# Reviewing a nanobody against a UBN2_3 domain-containing protein

Target, a UBN2_3 domain-containing protein from asterids: MASRAPCTFNIGNQTSTIETLTGTNFKRWKEDIGIQLGLMDLDIVLRKDEFPKPTEQSSIDEKAKYEKWKRVNCLCLMIIKRSISHNLIGALPEIEKAKKFFDDIAEKYQVI

Starting nanobody (VHH): EVQLVESGGGLVQAGGSLRLSCVASGITISDLLMAWYRQPPGNERDWVATIFGERTASADSVKGRFTVSRDNAKNTLYLQMNSLEPEDTATYYCWDKDNDIWGQGTLVTVSS

The two are predicted to dock like this:
Amino acid sequence: MASRAPCTFNIGNQTSTIETLTGTNFKRWKEDIGIQLGLMDLDIVLRKDEFPKPTEQSSIDEKAKYEKWKRVNCLCLMIIKRSISHNLIGALPEIEKAKKFFDDIAEKYQVI
Amino acid sequence: EVQLVESGGGLVQAGGSLRLSCVASGITISDLLMAWYRQPPGNERDWVATIFGERTASADSVKGRFTVSRDNAKNTLYLQMNSLEPEDTATYYCWDKDNDIWGQGTLVTVSS
Repeated sequence: MASRAPCTFNIGNQTSTIETLTGTNFKRWKEDIGIQLGLMDLDIVLRKDEFPKPTEQSSIDEKAKYEKWKRVNCLCLMIIKRSISHNLIGALPEIEKAKKFFDDIAEKYQVI
Repeated sequence: EVQLVESGGGLVQAGGSLRLSCVASGITISDLLMAWYRQPPGNERDWVATIFGERTASADSVKGRFTVSRDNAKNTLYLQMNSLEPEDTATYYCWDKDNDIWGQGTLVTVSS
């Protein structure tokens, strides 16, 4: 029940496929993830640091930007995790920030 | 300064073909997520196709008819458009997603 065919995502009238990450396809997987996240406008959390957490003195605009960042980060994490095989996901730590999670995968699976 | 310059648009009869070019200067596009969008007259900008690394994706409406490609030696993105239909009439834009840079667009008009 854990093992899966490549993940498929629909975006309105478009279909995009992400190969399931295994020990041997990191480059293709990274490219598929990049395309999918770019199409969904979720890729920014992989390129920029988290917005500062708001305080009581933070403006309404600052609080809204942080909440948007949290939502985008959560969606990005869900998409990345769904594209990883069950056998591999169990060996990865629980990480709340999509950028750190993605970077740790790259460090572990990128072939020189 | 980074610039994207589209060319190859024009008037073509239905069933015809065109190849659009997007020449990049000031940046190397080989490792960037690059896309084609189009804006039909009086409508919003619609996604057409994306390339990242060796992987591509395209909208269902153009799948099988349009092909995105890249020539890294010429730092140029291409869109090959076959079996053109009047609804393909639009201004076509090249987009560098990573830097959020758009070209000026090239107009394609498909007559019946």

Numbering runs sequentially along each chain, not by an antibody scheme. Every structure and outcome here is a computer prediction, not a measurement.

The site is mostly helical. Target G34, I35, G38 and L39 form a nonpolar patch, with K27, R28, K30, E31, D32 and loop residue E19 toward one end, and D43, R47 and loop residue D41 toward the other. Target T17 and Q36 lie alongside. The nanobody reaches the site mainly through CDR2 and CDR3, while its framework W47 rests on target L39. All substitutions are in the nanobody, and each design is built on and compared with the running best.

## 1. F52I and A57L

In CDR2, F52 lies against target E31, G34 and I35, and A57 grazes I35. The design ranks far lower, with no reliable binding pose. Isoleucine's branch near the backbone may fit poorly against the helix, though A57L could also contribute.

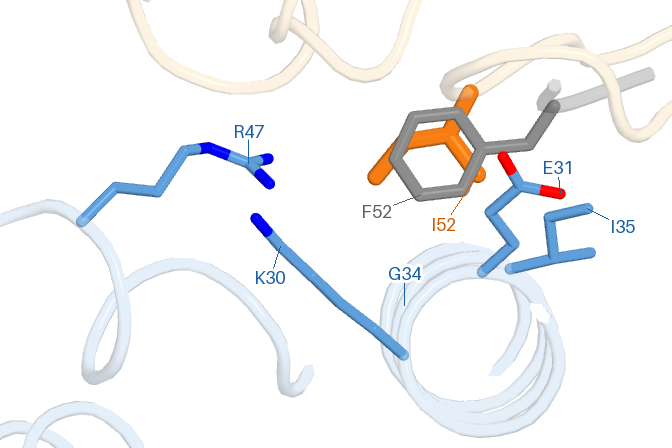
F52I near target E31, G34 and I35, with the old side chain gray, the new one orange and target residues blue. The close-ups each come from a single predicted structure, whose polar contacts are dashed; only those that persist from model to model count as bonds in the text.

## 2. F52I and R55E

F52I returns alongside a charge reversal at R55, which forms salt bridges with target E19 and D32, touches E31 and sits near R28. This pair also ranks far lower and yields no trustworthy pose. Glutamate would face three acidic residues, a plausible penalty on top of any from F52I.

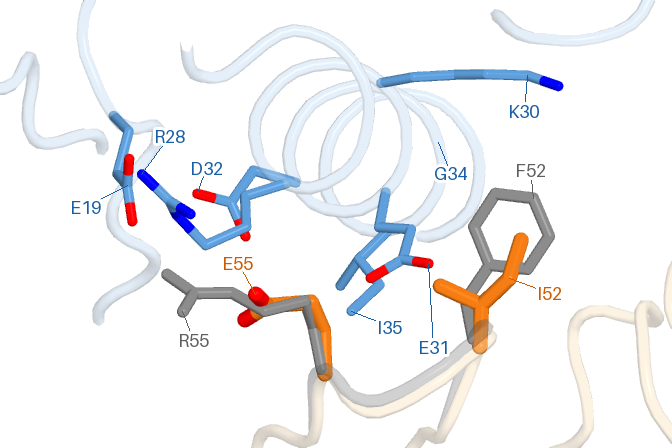
R55E and F52I laid onto the earlier pose, near target E19, E31, D32 and I35.

## 3. T56V and A57R

Both original CDR2 residues only brush target I35. The design ranks higher and becomes the running best.

V56 stays peripheral, but R57 hydrogen-bonds to target T17 and Q36 and packs against T17, I35 and L39. Arginine probably helps because its long stem covers nonpolar surface while its tip reaches polar partners. Salt bridges also appear from nanobody E54 to target K27 and from nanobody D98 to target R47.

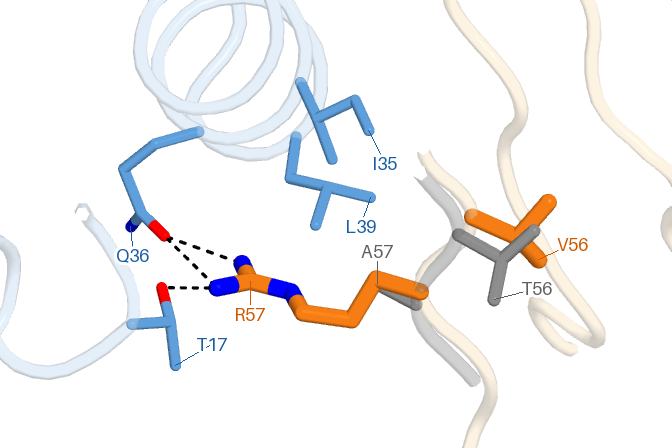
A57R and T56V with target T17, I35, Q36 and L39.

## 4. K97R and D98G

In CDR3, K97 rests on target G38 and pairs with D41 and D43. D98 pairs with target R47 but lies near the like-charged D43. The ranking is about level, so neither substitution is kept.

R97 retains both salt bridges and packs on target D43, but approaches the positive R47. G98 holds R47 through a backbone hydrogen bond, and nanobody E54 loses its bridge to K27. Gains and losses may cancel.

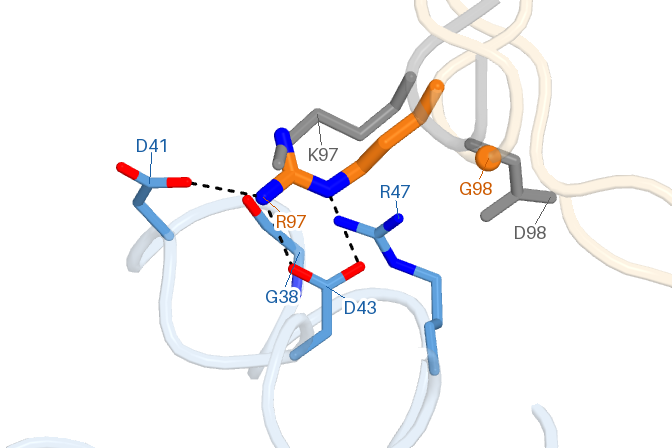
K97R and D98G with target G38, D41, D43 and R47.

## 5. L33F, F52L and G53Y

L33, in CDR1, skims target G34, I35 and G38. F52 covers target E31, G34 and I35, and G53 hardly reaches E31. Together the substitutions rank far lower.

F33 packs on target I35, G38 and L39, L52 loses E31, and Y53 adds little. Nanobody R57 gains a bridge to target D32 but stops packing on T17, while R55 gains I35 but loses E19, and E54 loses its hydrogen bond to E31. The added bulk may displace CDR2 from its polar partners.

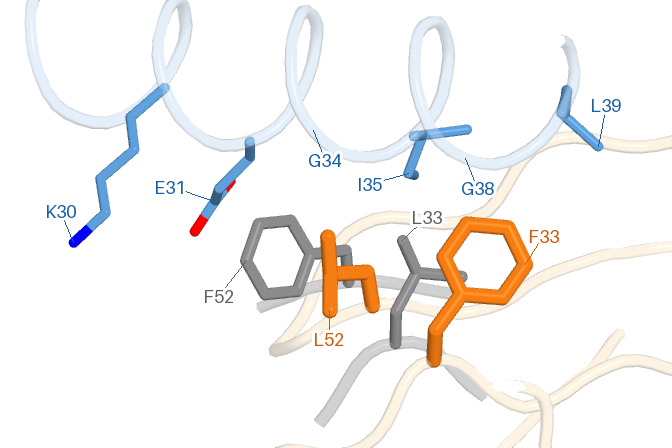
F52L and L33F with target E31, G34, I35, G38 and L39.

## 6. T50L, F52V and R55S

T50 touches target I35, F52 lies on the same helix, and R55 bridges E19 and D32. The result ranks far lower, without a dependable pose. Serine cannot replace those salt bridges and valine covers less helix, so either could be responsible.

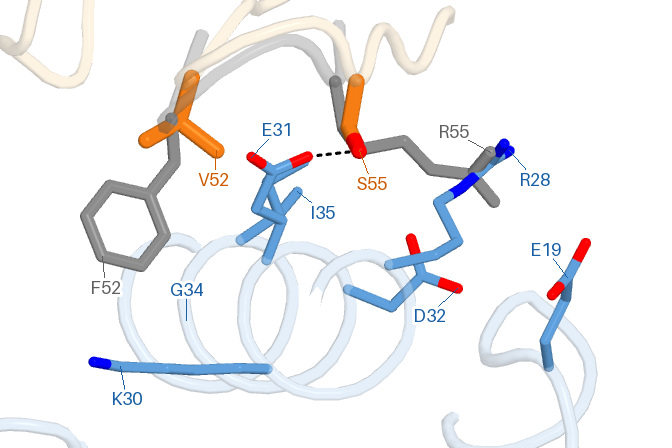
R55S and F52V with target E19, E31, D32 and I35.

## 7. L33I and D98E

L33 has only glancing contact with the target's nonpolar patch, and D98 sits between target R47 and D43. This design ranks higher and is carried forward.

I33 packs on target G34 and D43. E98 keeps the R47 salt bridge, adds packing there and no longer crowds D43, while nanobody K97 gains packing on D41. Glutamate's extra length may ease the repulsion, but the benefit cannot be split between the substitutions.

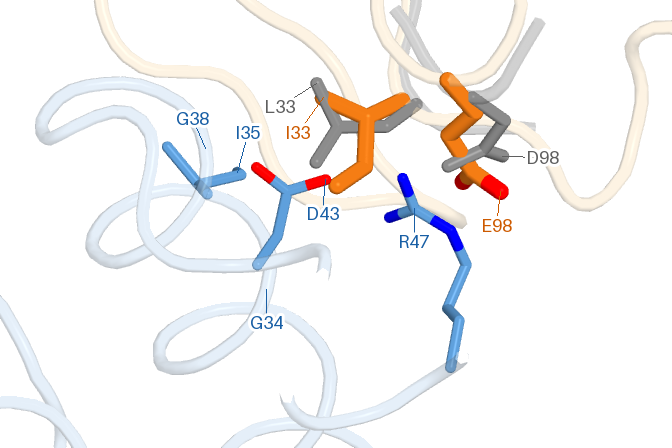
L33I and D98E with target G34, D43 and R47.

## 8. F52R and G53R

Arginines replace F52, which covers target E31, G34 and I35, and G53, at the edge of E31. The pair ranks far lower, and no convincing pose emerges. Despite the nearby acid, two long, charged side chains may be hard to fit so close to the helix.

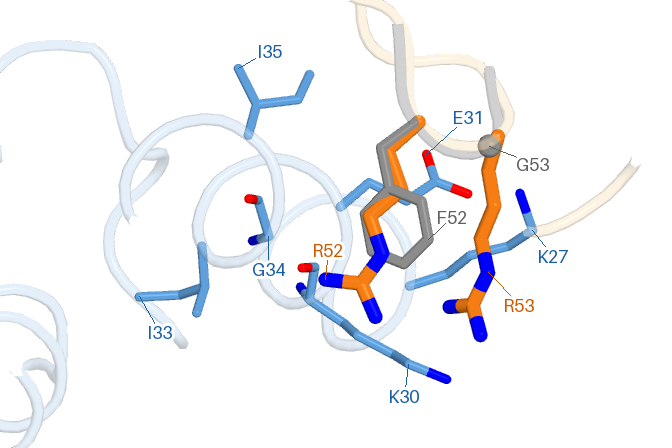
F52R and G53R laid onto the earlier pose, near target K27, K30, E31 and I35.

## 9. I51M, R55E and K97R

I51 grazes target I35, R55 pairs with E19 and D32, and K97 pairs with D41 and D43. The design ranks far lower and has no reliable pose. K97R was tolerated in design 4, so suspicion falls mainly on the charge reversal at 55.

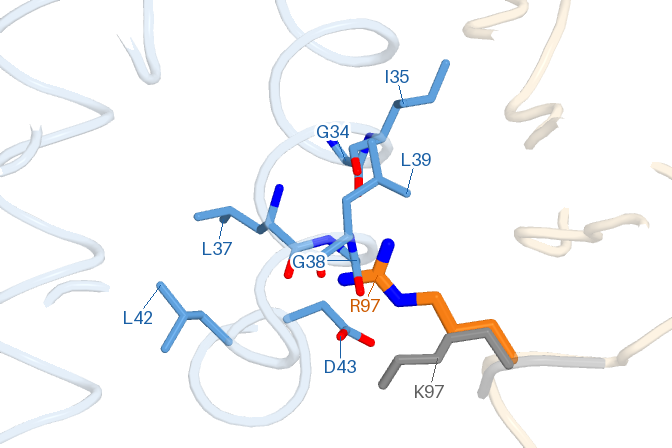
K97R laid onto the earlier pose, near target G38, L39 and D43.

## 10. R55F and R57H

R55 serves target E19 and D32, while R57 hydrogen-bonds to T17 and Q36. Replacing both ranks far lower and leaves the pose uncertain. Phenylalanine cannot form salt bridges, and histidine probably lacks arginine's reach.

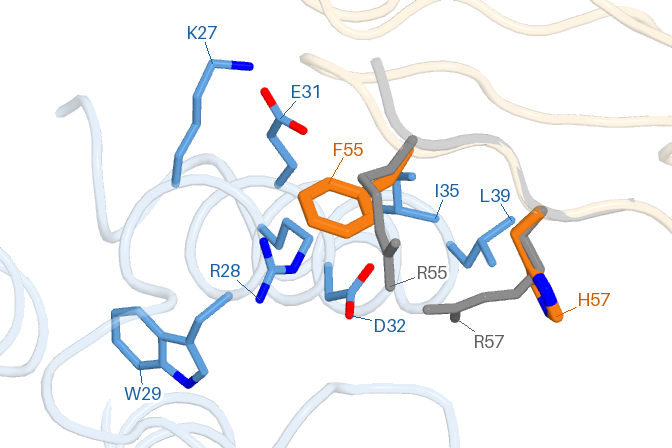
R55F and R57H laid onto the earlier pose, near target E31, D32, I35 and L39.

## 11. R55P, R57H and E98R

The same two arginines change, along with E98, the partner of target R47. Again the design ranks far lower, with no credible pose. Proline removes a charge and constrains the backbone, and R98 would face another arginine, so several causes are plausible.

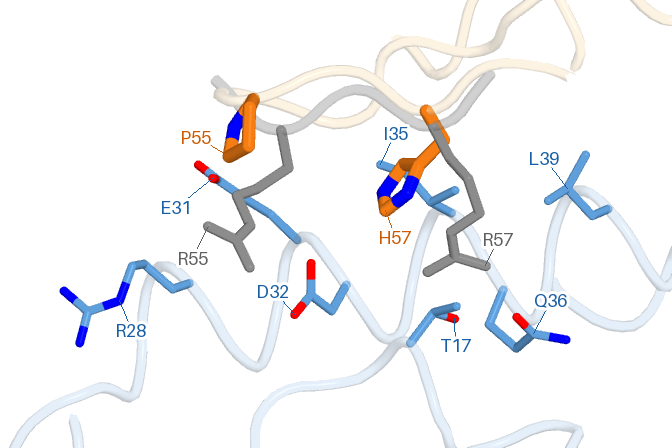
R57H and R55P with target T17, D32, I35 and Q36.

## 12. I51V, R55T and K97G

I51 is marginal at target I35, whereas R55 and K97 each bridge a pair of target acids. The combination ranks far lower, and its placement is unreliable. Removing the positive charge at both ends of the site is the likely cause.

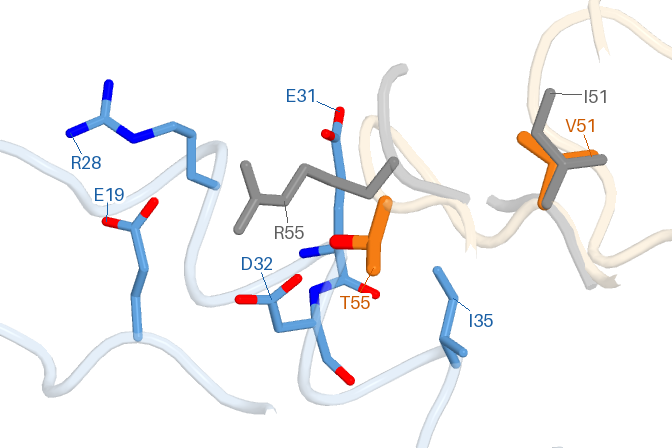
R55T and I51V with target E19, E31, D32 and I35.

## 13. F52L and R57V

F52 covers target E31, G34 and I35, and R57 spans T17, I35, Q36 and L39. This design ranks far lower.

L52 keeps phenylalanine's partners, although nanobody I33 loses target G34. V57 still touches I35 and L39 but gives up the hydrogen bonds to T17 and Q36, suggesting that nonpolar contact alone falls short here.

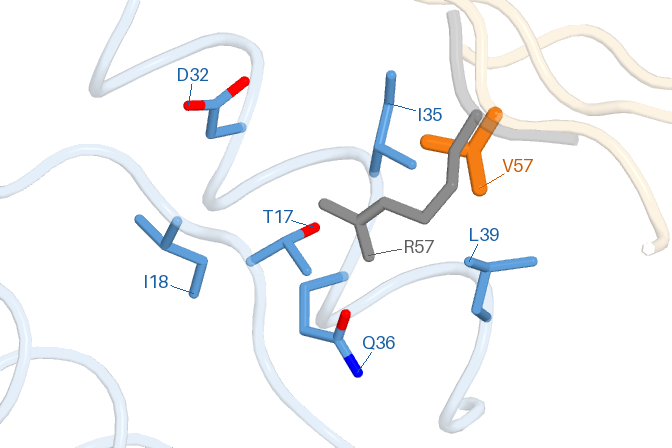
R57V with target T17, I35, Q36 and L39.

## 14. F52N, R57K and K97R

F52 lies on the target helix, R57 bonds to T17 and Q36, and K97 bridges D41 and D43. The three substitutions rank far lower, with no dependable pose. Charge is preserved, so the cause may be asparagine's smaller, polar surface or lysine's more limited hydrogen bonding.

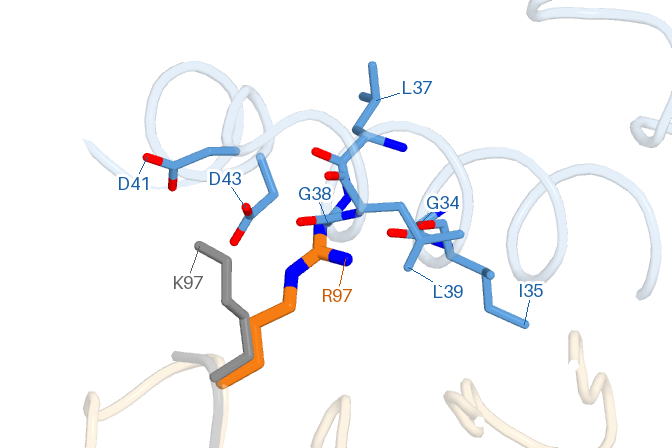
K97R laid onto the earlier pose, near target G38, D41 and D43.

## 15. I33L and F52L

Nanobody I33 touches target G34 and D43, and F52 touches E31, G34 and I35. The ranking is essentially unchanged, and the running best stands.

L33 shifts to target I35, while L52 keeps the same partners. Leucine thus appears acceptable at 52, which points toward R57V as the problem in design 13, and L33F or G53Y in design 5.

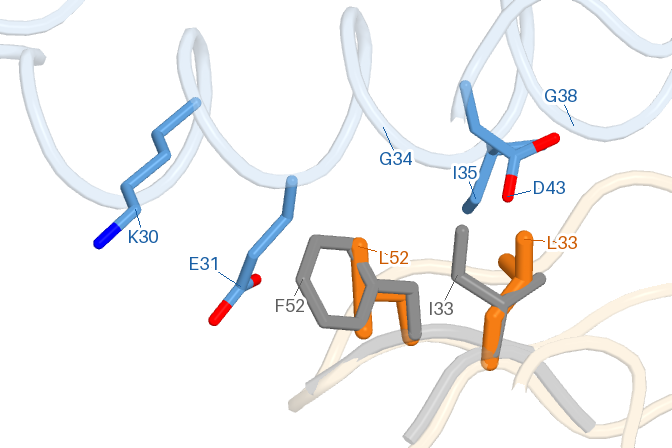
F52L and I33L with target E31, G34, I35 and D43.

## 16. T50M, F52H and V56F

T50 packs on target I35, F52 covers E31, G34 and I35, and V56 brushes I35. The design ranks higher and takes over as the running best.

M50 extends across target I35, G38 and L39. H52 keeps the old packing, adds K30 and hydrogen-bonds to the backbone of K30 and E31. F56 remains peripheral. Nanobody R55 gains packing on target D32, and K97 shifts its packing from D41 to D43. Fuller coverage and a polar ring plausibly help, though neither is tested alone.

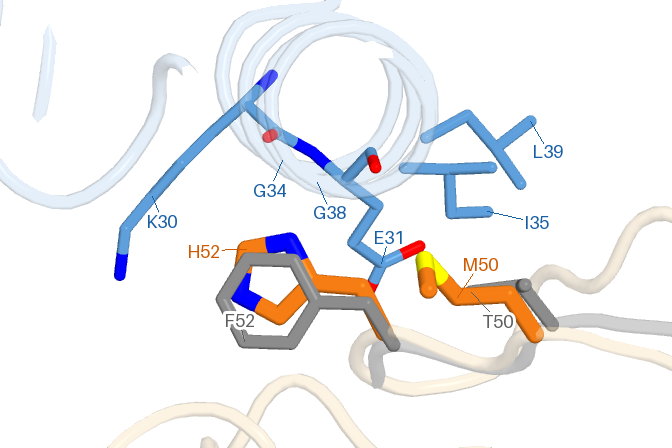
F52H and T50M with target K30, E31, I35, G38 and L39.

## 17. I33F, R57V and E98Y

Nanobody I33 touches target G34 and D43, R57 bonds to T17 and Q36, and E98 now only packs on R47. The design ranks far lower and lacks a reliable pose. Valine at 57 and phenylalanine at 33 both appeared in earlier setbacks, so lost hydrogen bonds and crowding are likely contributors.

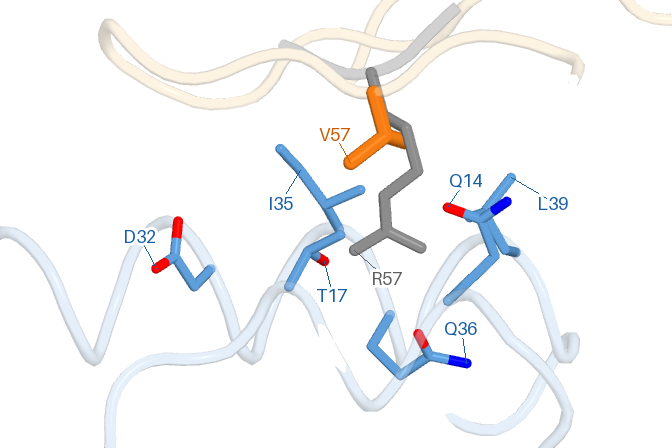
R57V with target T17, I35, Q36 and L39.

## The resulting nanobody

Design 16 is the overall best: EVQLVESGGGLVQAGGSLRLSCVASGITISDLIMAWYRQPPGNERDWVAMIHGERFRSADSVKGRFTVSRDNAKNTLYLQMNSLEPEDTATYYCWDKENDIWGQGTLVTVSS

It carries L33I, T50M, F52H, T56F, A57R and D98E. It ranks far higher than the start, and its predicted interface is moderately confident.

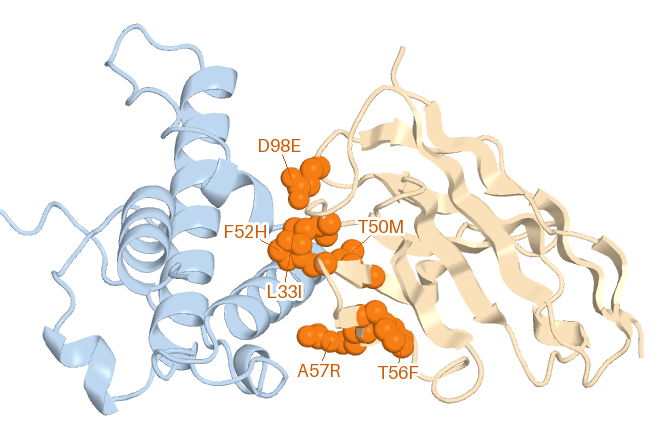
The whole final complex, target pale blue and nanobody pale orange, with side chains that differ from the start as orange spheres.

## What this target wants

The predictions favor nonpolar cover over target G34, I35, G38 and L39, supplied by nanobody I33, W47 and M50. Position 52 needs a close fit to the helix: histidine adds backbone hydrogen bonds, and phenylalanine or leucine can serve.

Around that center, they favor nanobody R55 facing target E19 and D32, R57 reaching T17 and Q36, and lysine or possibly arginine at 97 facing D41 and D43. Nanobody E54 and E98 meet target K27 and R47.

The predictions argue against replacing R55 or R57, using isoleucine, valine, asparagine or arginine at 52, and adding bulk at 33 or 53. Every design combines substitutions, so these single-position preferences remain inferences.